# Minibinder design against holo-[acyl-carrier-protein] synthase

The starting design was a 63-residue minibinder, built from a helix and several strands, that could not be placed reliably on its target, holo-[acyl-carrier-protein] synthase from Thermus thermophilus. Every structure and binding effect described here was computed rather than measured.

Target sequence: MIVALGADLVEIARVERLLSRHGERALRRLFHEEEVAYALARQNPFPSLAARLAAKEAFQKCWPESLSWKEVWVGMEGKRPALRFAPRIEARMAEEGLFAHLSLSHERSHALAVVVLEARARGGG

Starting binder: SKIIRVKLPVDVSKITASEIAEKVAEKIKEAVEKGLILVGPPELKYKNGSLAEITINFKPAKQ

The predicted pose of the binder on its target:
Amino acid sequence: MIVALGADLVEIARVERLLSRHGERALRRLFHEEEVAYALARQNPFPSLAARLAAKEAFQKCWPESLSWKEVWVGMEGKRPALRFAPRIEARMAEEGLFAHLSLSHERSHALAVVVLEARARGGG
Amino acid sequence: SKIIRVKLPVDVSKITASEIAEKVAEKIKEAVEKGLILVGPPELKYKNGSLAEITINFKPAKQ
């Protein structure tokens, strides 16, 4: 059962301006180390960083509690991006049988994330 | 300011949650290419306990 859907659109230039003004401190505050490593491996890191920021915001729109920036991040499952969660969020999702599905993309000026939160029956059946 | 609503019918017996996320992303990308911006979270409509329709709300980027 689909129980929530969140979407967020982030202007890439805004992320670039934010990081140029506040440098590495802002990068480390907003992004998980896995996200930083992925983005810095790109020739241009800003589309990837904007997409990761959009993903955190899109998930936050599905979630009733306020989350810190590093409690939700984008990891890779092979070549496919997927949401990762701090242990307290992961435990809560497991208890409630919740699964997050992520679509992540960008175009020339904006990054887009869509999150679908699905409830499945928990347990052995 | 005018709100533009895009309605996306969904049959969960034929489409997965991941495919829904991708389909919604496609609709948003199409709208952004036409100069629209997303307004609020998508709205979900259920029939018989199953998701049946998603409404995505937009407005012009500069109005």
């Amino acid at each position: 059962m689909i129980v929530a859907l969140g979407a967020d659109l982030v202007e890439i230039a805004r992320v670039e301006r934010l990081l140029s003004r506040h440098g590495e401190r802002a990068l480390r505050r907003l992004f998980h180390e896995e996200e930083v490593a992925y983005a810095l491996a790109r020739q241009n890191p800003f589309p990837s960083l904007a997409a990761r920021l959009a993903a955190k915001e899109a998930f936050q729109k599905c979630w009733p509690e306020s989350l810190s920036w590093k409690e939700v991040w984008v990891g890779m499952e092979g070549k496919r991006p997927a949401l990762r969660f701090a242990p307290r969020i992961e435990a809560r999702m497991a208890e409630e049988g919740l699964f997050a599905h992520l679509s992540l993309s960008h175009e020339r000026s904006h990054a887009l994330a869509v999150v679908v939160l699905e409830a499945r029956a928990r347990g052995g059946g | 300011s005018k709100i533009i609503r895009v309605k996306l019918p969904v049959d969960v017996s034929k489409i997965t949650a991941s495919e829904i996320a991708e389909k919604v992303a496609e609709k948003i990308k199409e709208a952004v290419e036409k100069g629209l911006i997303l307004v609020g979270p998508p709205e979900l409509k259920y029939k018989n306990g199953s998701l049946a329709e998603i409404t995505i709300n937009f407005k012009p980027a500069k109005q």

Each trial made one mutation in the reference, meaning the best binder so far, and was compared with it.

1. Val24 to Asp, in the binder's helix, ranked worse than the starting design. Neither version had a dependable pose, so contacts could not explain the result. Aspartate put a charge in place of a hydrophobic side chain, which may have disturbed local packing.

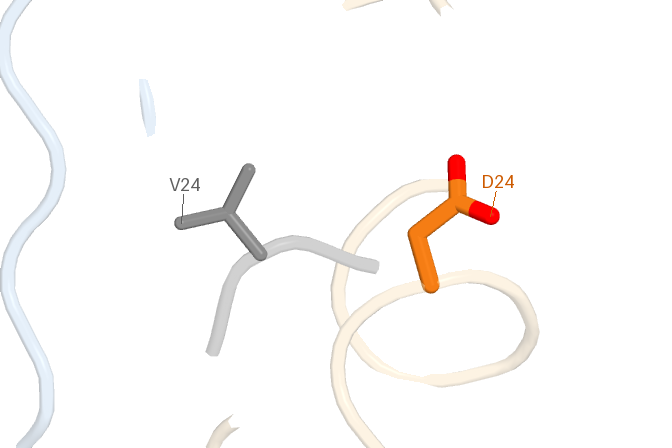
Val24 to Asp, with the old binder laid onto the new pose and no target residue near enough to draw; close-ups show old side chains in gray, new ones in orange and target residues in blue. Only one of the repeated predictions is pictured each time, with dashes for its possible hydrogen bonds; the discussion ignores those that don't recur across predictions.

2. Ala21 to Phe, also in the helix, was predicted to impair binding. The binder's placement was uncertain both before and after, so a lack of room for the aromatic ring was only a possible cause.

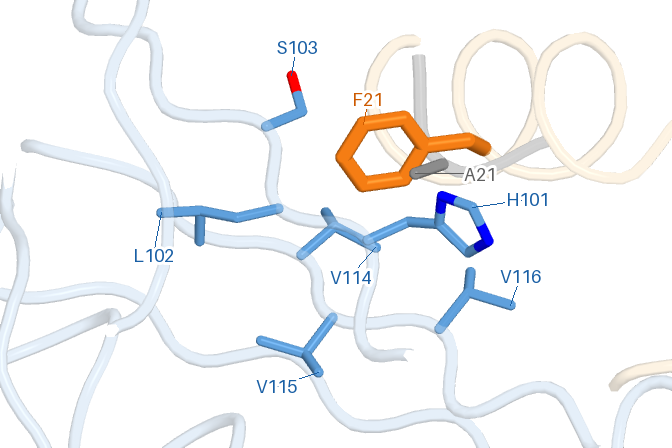
Ala21 to Phe, with target His101 to Ser103 and Val114 to Val116.

3. Ser18 to Glu ranked about the same as the reference and was not kept. Where the starting design had offered no trustworthy contacts, the new glutamate reached from the helix to form a salt bridge with target Arg80. That charge pair was not enough to lift the design.

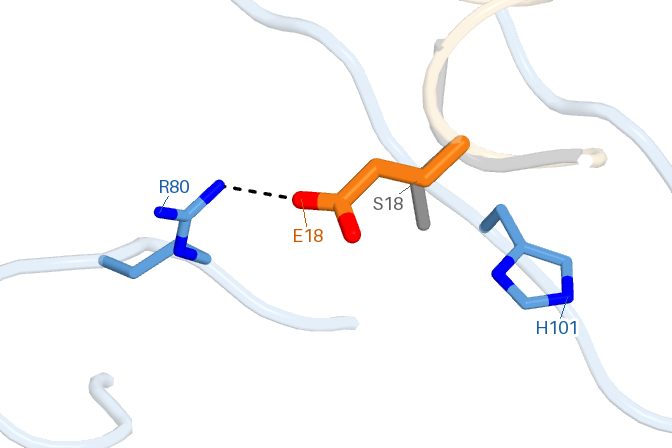
Ser18 to Glu, with target Arg80 and His101.

4. Tyr46 to Ile, in the third strand, left the score essentially level, and tyrosine stayed. The isoleucine only grazed target Ile2, and the reference had no settled pose against which to compare that contact.

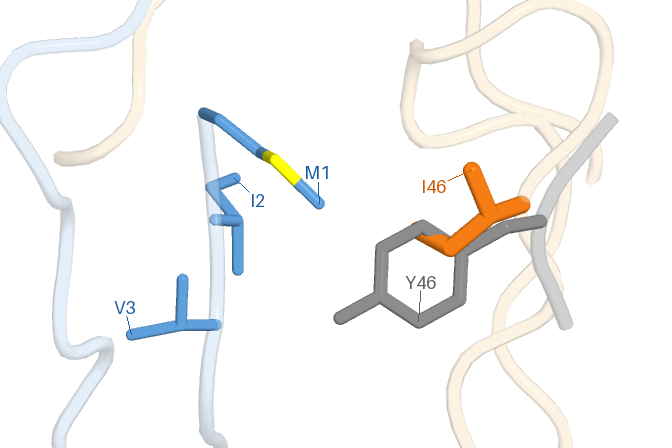
Tyr46 to Ile, with target Met1, Ile2 and Val3.

5. Val24 to Arg was inferior by the score, and the binder still lacked a reliable placement. Charges of both signs had now fared worse than valine, suggesting that this helix position preferred a nonpolar side chain.

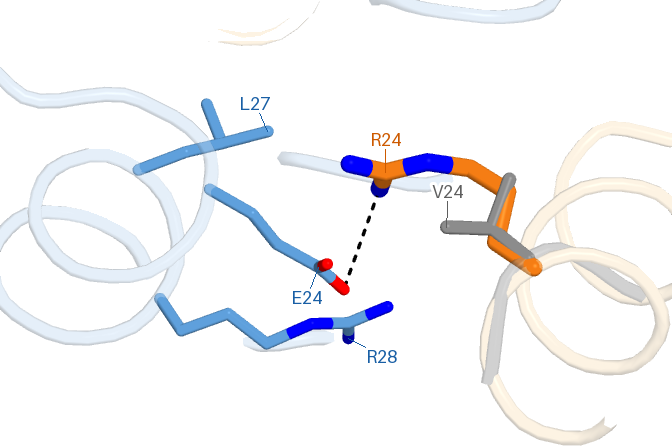
Val24 to Arg, with the old binder laid onto the new pose and target Glu24, Leu27 and Arg28 drawn.

6. Ala21 to Trp ranked worse. With both poses uncertain, no particular contact could be blamed, but the result agreed with that for phenylalanine and pointed to limited space at this helix position.

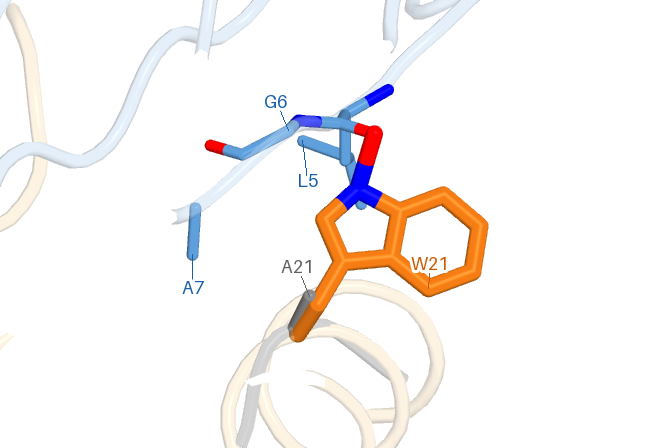
Ala21 to Trp, with the old binder laid onto the new pose and target Leu5, Gly6 and Ala7 drawn.

7. Glu26 to Ala was predicted to improve binding, and the variant became the reference. The binder now took up a defined pose, although Ala26 itself made no lasting contact with the target. The benefit was probably indirect: alanine favors helices and may have steadied this one, or removing the charge may have helped.

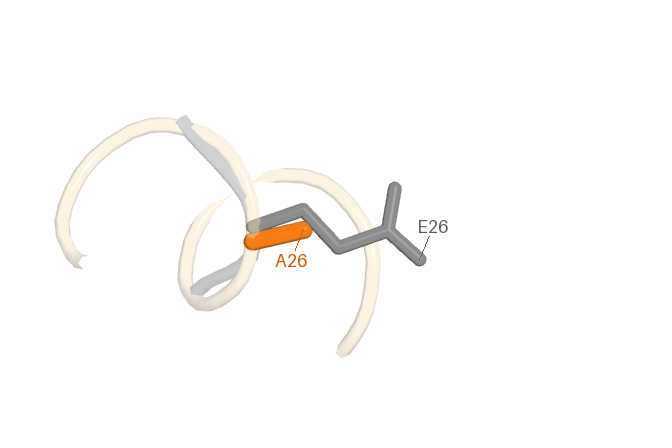
Glu26 to Ala, with no target residue near enough to draw.

8. Ile20 to Glu ranked far worse than the new reference. The isoleucine had rested against target Ile2, whereas the glutamate variant could no longer be placed with confidence. A carboxylate is costly to bury, and it probably disrupted hydrophobic packing that held the helix in position.

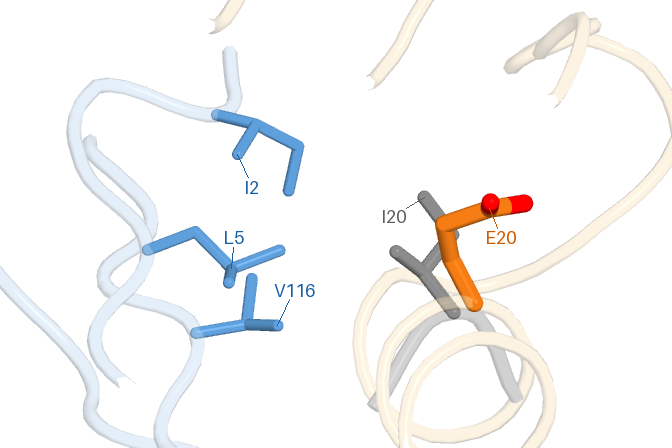
Ile20 to Glu, with the variant laid onto the earlier design's pose and target Ile2, Leu5 and Val116 drawn.

9. Ala21 to Tyr was predicted to impair binding severely. The alanine's methyl group had sat against target Val116, and with tyrosine the defined pose was lost. The helix apparently lay too close to the target's strands here to admit a ring.

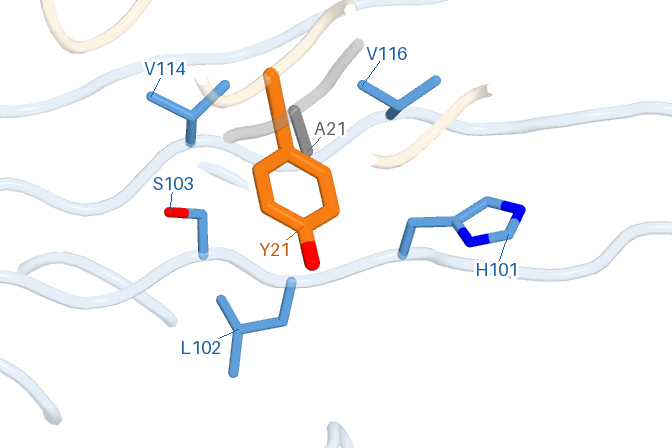
Ala21 to Tyr, with target His101, Leu102, Ser103, Val114 and Val116.

10. Ala21 to Phe, now made in the reference carrying Ala26, was far inferior by the score. The fit of alanine against target Val116 again gave way to an uncertain pose. Since phenylalanine lacks tyrosine's hydroxyl, bulk was the likeliest problem shared by all the aromatic replacements.

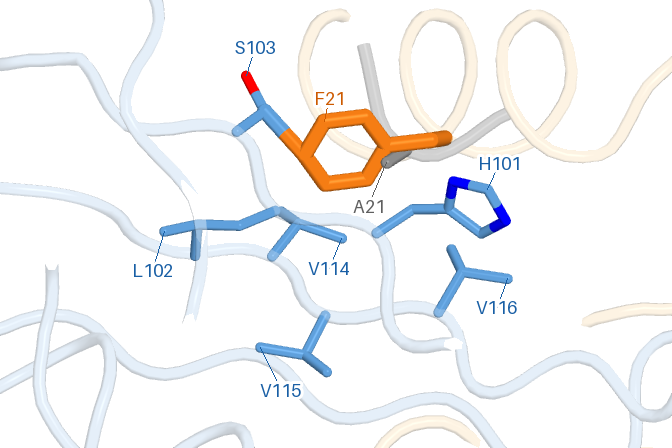
Ala21 to Phe, with target His101 to Ser103 and Val114 to Val116.

11. Ile54 to Glu, in the fourth strand, ranked far better and was carried forward. Both side chains only brushed target Leu5, so the local contacts did not explain so large a gain. Elsewhere, binder Glu33 came to lie against target Glu107, which suggested an adjustment in how the binder was seated.

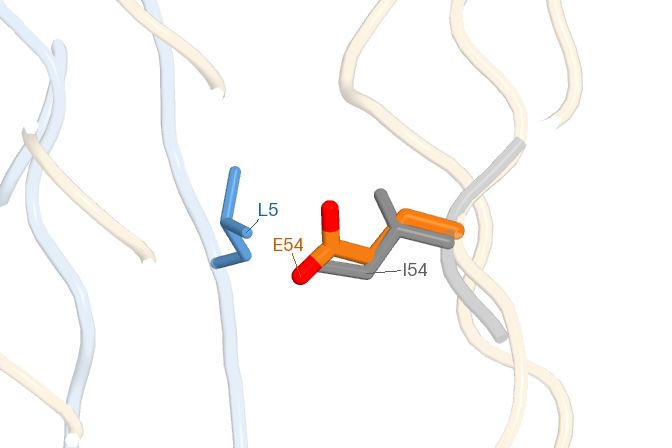
Ile54 to Glu, with target Leu5.

12. Ser18 to Gly was predicted to impair binding greatly. Serine had formed a hydrogen bond with target Arg80, while glycine made only a glancing contact with target His101. Losing the hydroxyl probably removed a polar anchor, and glycine's flexibility may also have loosened the helix.

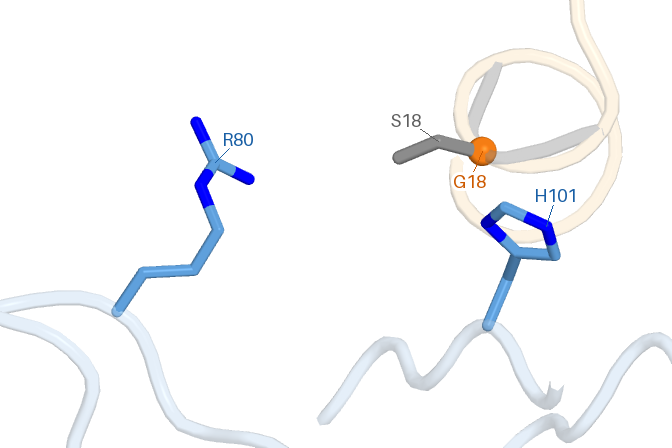
Ser18 to Gly, with target Arg80 and His101.

13. Glu22 to Asp was superior by the score and entered the reference. Glutamate had formed a salt bridge from the helix to target Arg80; aspartate preserved it and added a hydrogen bond to target Ser103. Shortening the side chain by a methylene group seemed to put the same charge within reach of both partners.

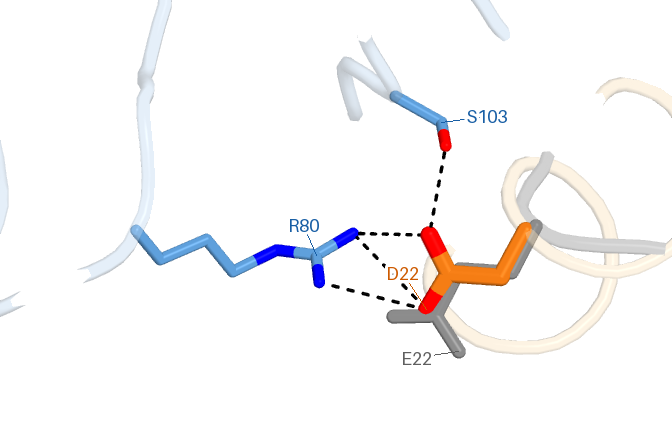
Glu22 to Asp, with target Arg80 and Ser103.

14. Leu44 to Val, in the third strand, made no appreciable difference to the ranking and was not adopted. Leucine had packed against target Ala4 and Leu5, but the shorter valine scarcely reached Leu5, and binder Tyr46 lost its contact with target Met1. Meanwhile, binder Val32 gained packing with target His110, and binder Leu38 with target Ala7 and Asp8. The gains and losses may have cancelled.

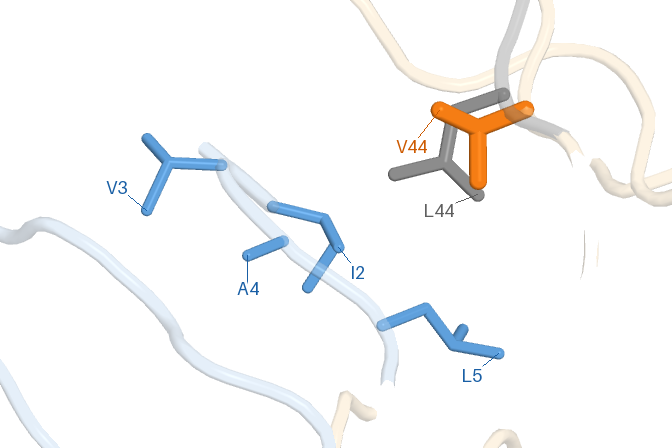
Leu44 to Val, with target Ile2, Val3, Ala4 and Leu5.

15. Lys27 to Glu was predicted to leave binding about the same, so lysine remained. Neither side chain engaged the target consistently, which probably explained why this helix position tolerated a reversal of charge.

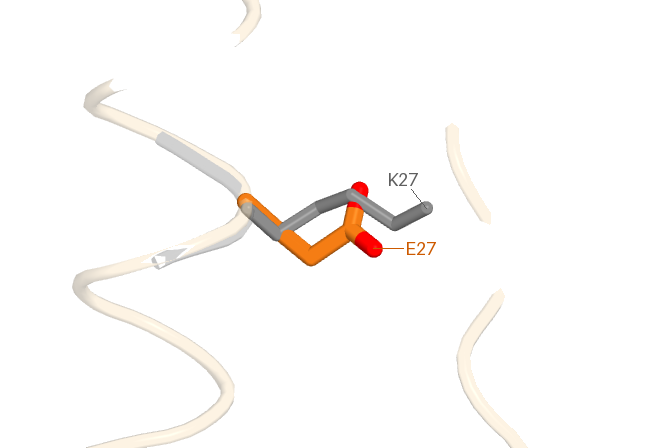
Lys27 to Glu, with no target residue near enough to draw.

16. Ile37 to Leu, in the second strand, ranked better and was retained. Isoleucine had made no persistent contact, whereas leucine lightly touched target Leu9 and His110. Binder Val32 also gained packing with target His110, and binder Leu38 with target Ala7 and Asp8. Those same gains had accompanied Leu44 to Val without benefit, but here they came with no loss elsewhere, which may have made the difference.

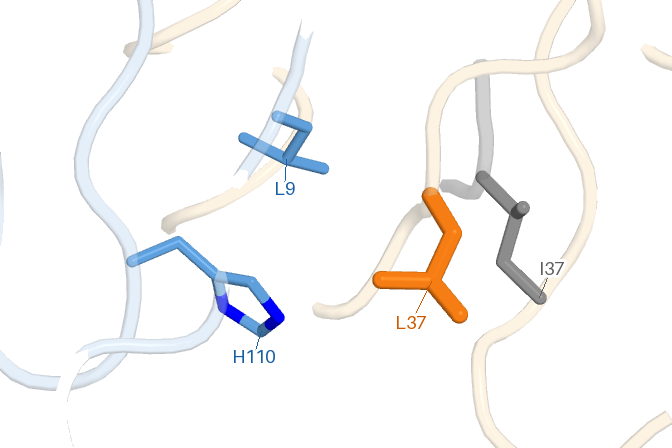
Ile37 to Leu, with target Leu9 and His110.

17. Ile56 to Leu, in the fourth strand, was comparable to the reference by the score and was not kept. Neither isomer held a steady contact with the target. Binder Leu38 lost its packing with target Asp8, apparently at little cost.

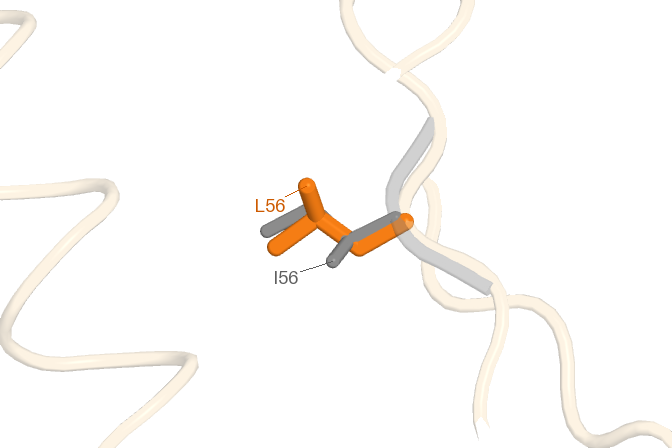
Ile56 to Leu, with no target residue near enough to draw.

The best design overall came from trial 16 and combined Glu26 to Ala, Ile54 to Glu, Glu22 to Asp and Ile37 to Leu. It ranked far better than the start and had a confidently predicted interface on the target's strands.

Final binder: SKIIRVKLPVDVSKITASEIADKVAAKIKEAVEKGLLLVGPPELKYKNGSLAEETINFKPAKQ

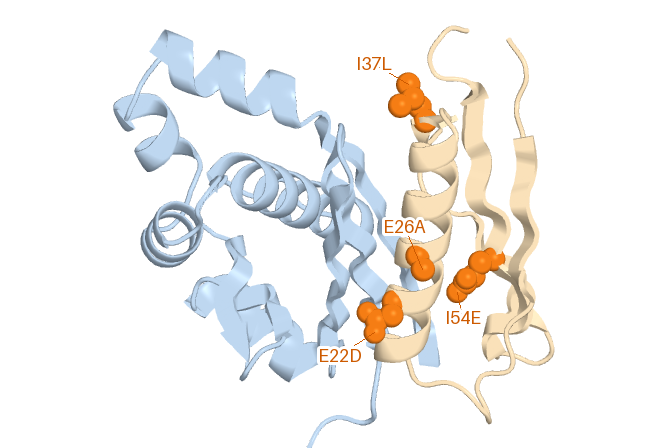
The whole final complex, with the target in pale blue, the binder in pale orange and side chains that differ from the start as orange spheres.

The predictions favored a helix presenting a mostly nonpolar face to the target's strands. Binder Val24 lay against target Leu5 and Val114, Ala25 against target Val114, Ile28 against target Leu112, and Val32 against target Leu9, Glu107 and His110. At the ends of this face, binder Ala17 met target His101 and Glu118, while binder Lys29 and Glu33 packed against target Glu107. Short polar side chains suited target Arg80: binder Ser18 supplied a hydrogen bond, and binder Asp22 supplied a salt bridge while also bonding to target Ser103.

The binder's strands and a loop extended the modelled interface, mainly with hydrophobic side chains. Leu38 covered target Ala7, Asp8 and Leu9, Pro42 met target Leu5 and Ala7, and Leu44 met target Ala4 and Leu5. Tyr46 packed against target Met1 and Ile2 and hydrogen-bonded to the latter's backbone, with binder Leu51 also touching target Ile2. Alanine at binder position 26, leucine at 37 and glutamate at 54, which finally rested against target Leu5, were favored as well, probably in large part through indirect effects.

The predictions disfavored aromatic bulk in place of binder Ala21, a charge in place of Ile20 or Val24, and glycine in place of Ser18. They favored keeping this stretch of helix small where it approached the target closely, hydrophobic against the target's nonpolar side chains, and polar beside target Arg80 and Ser103.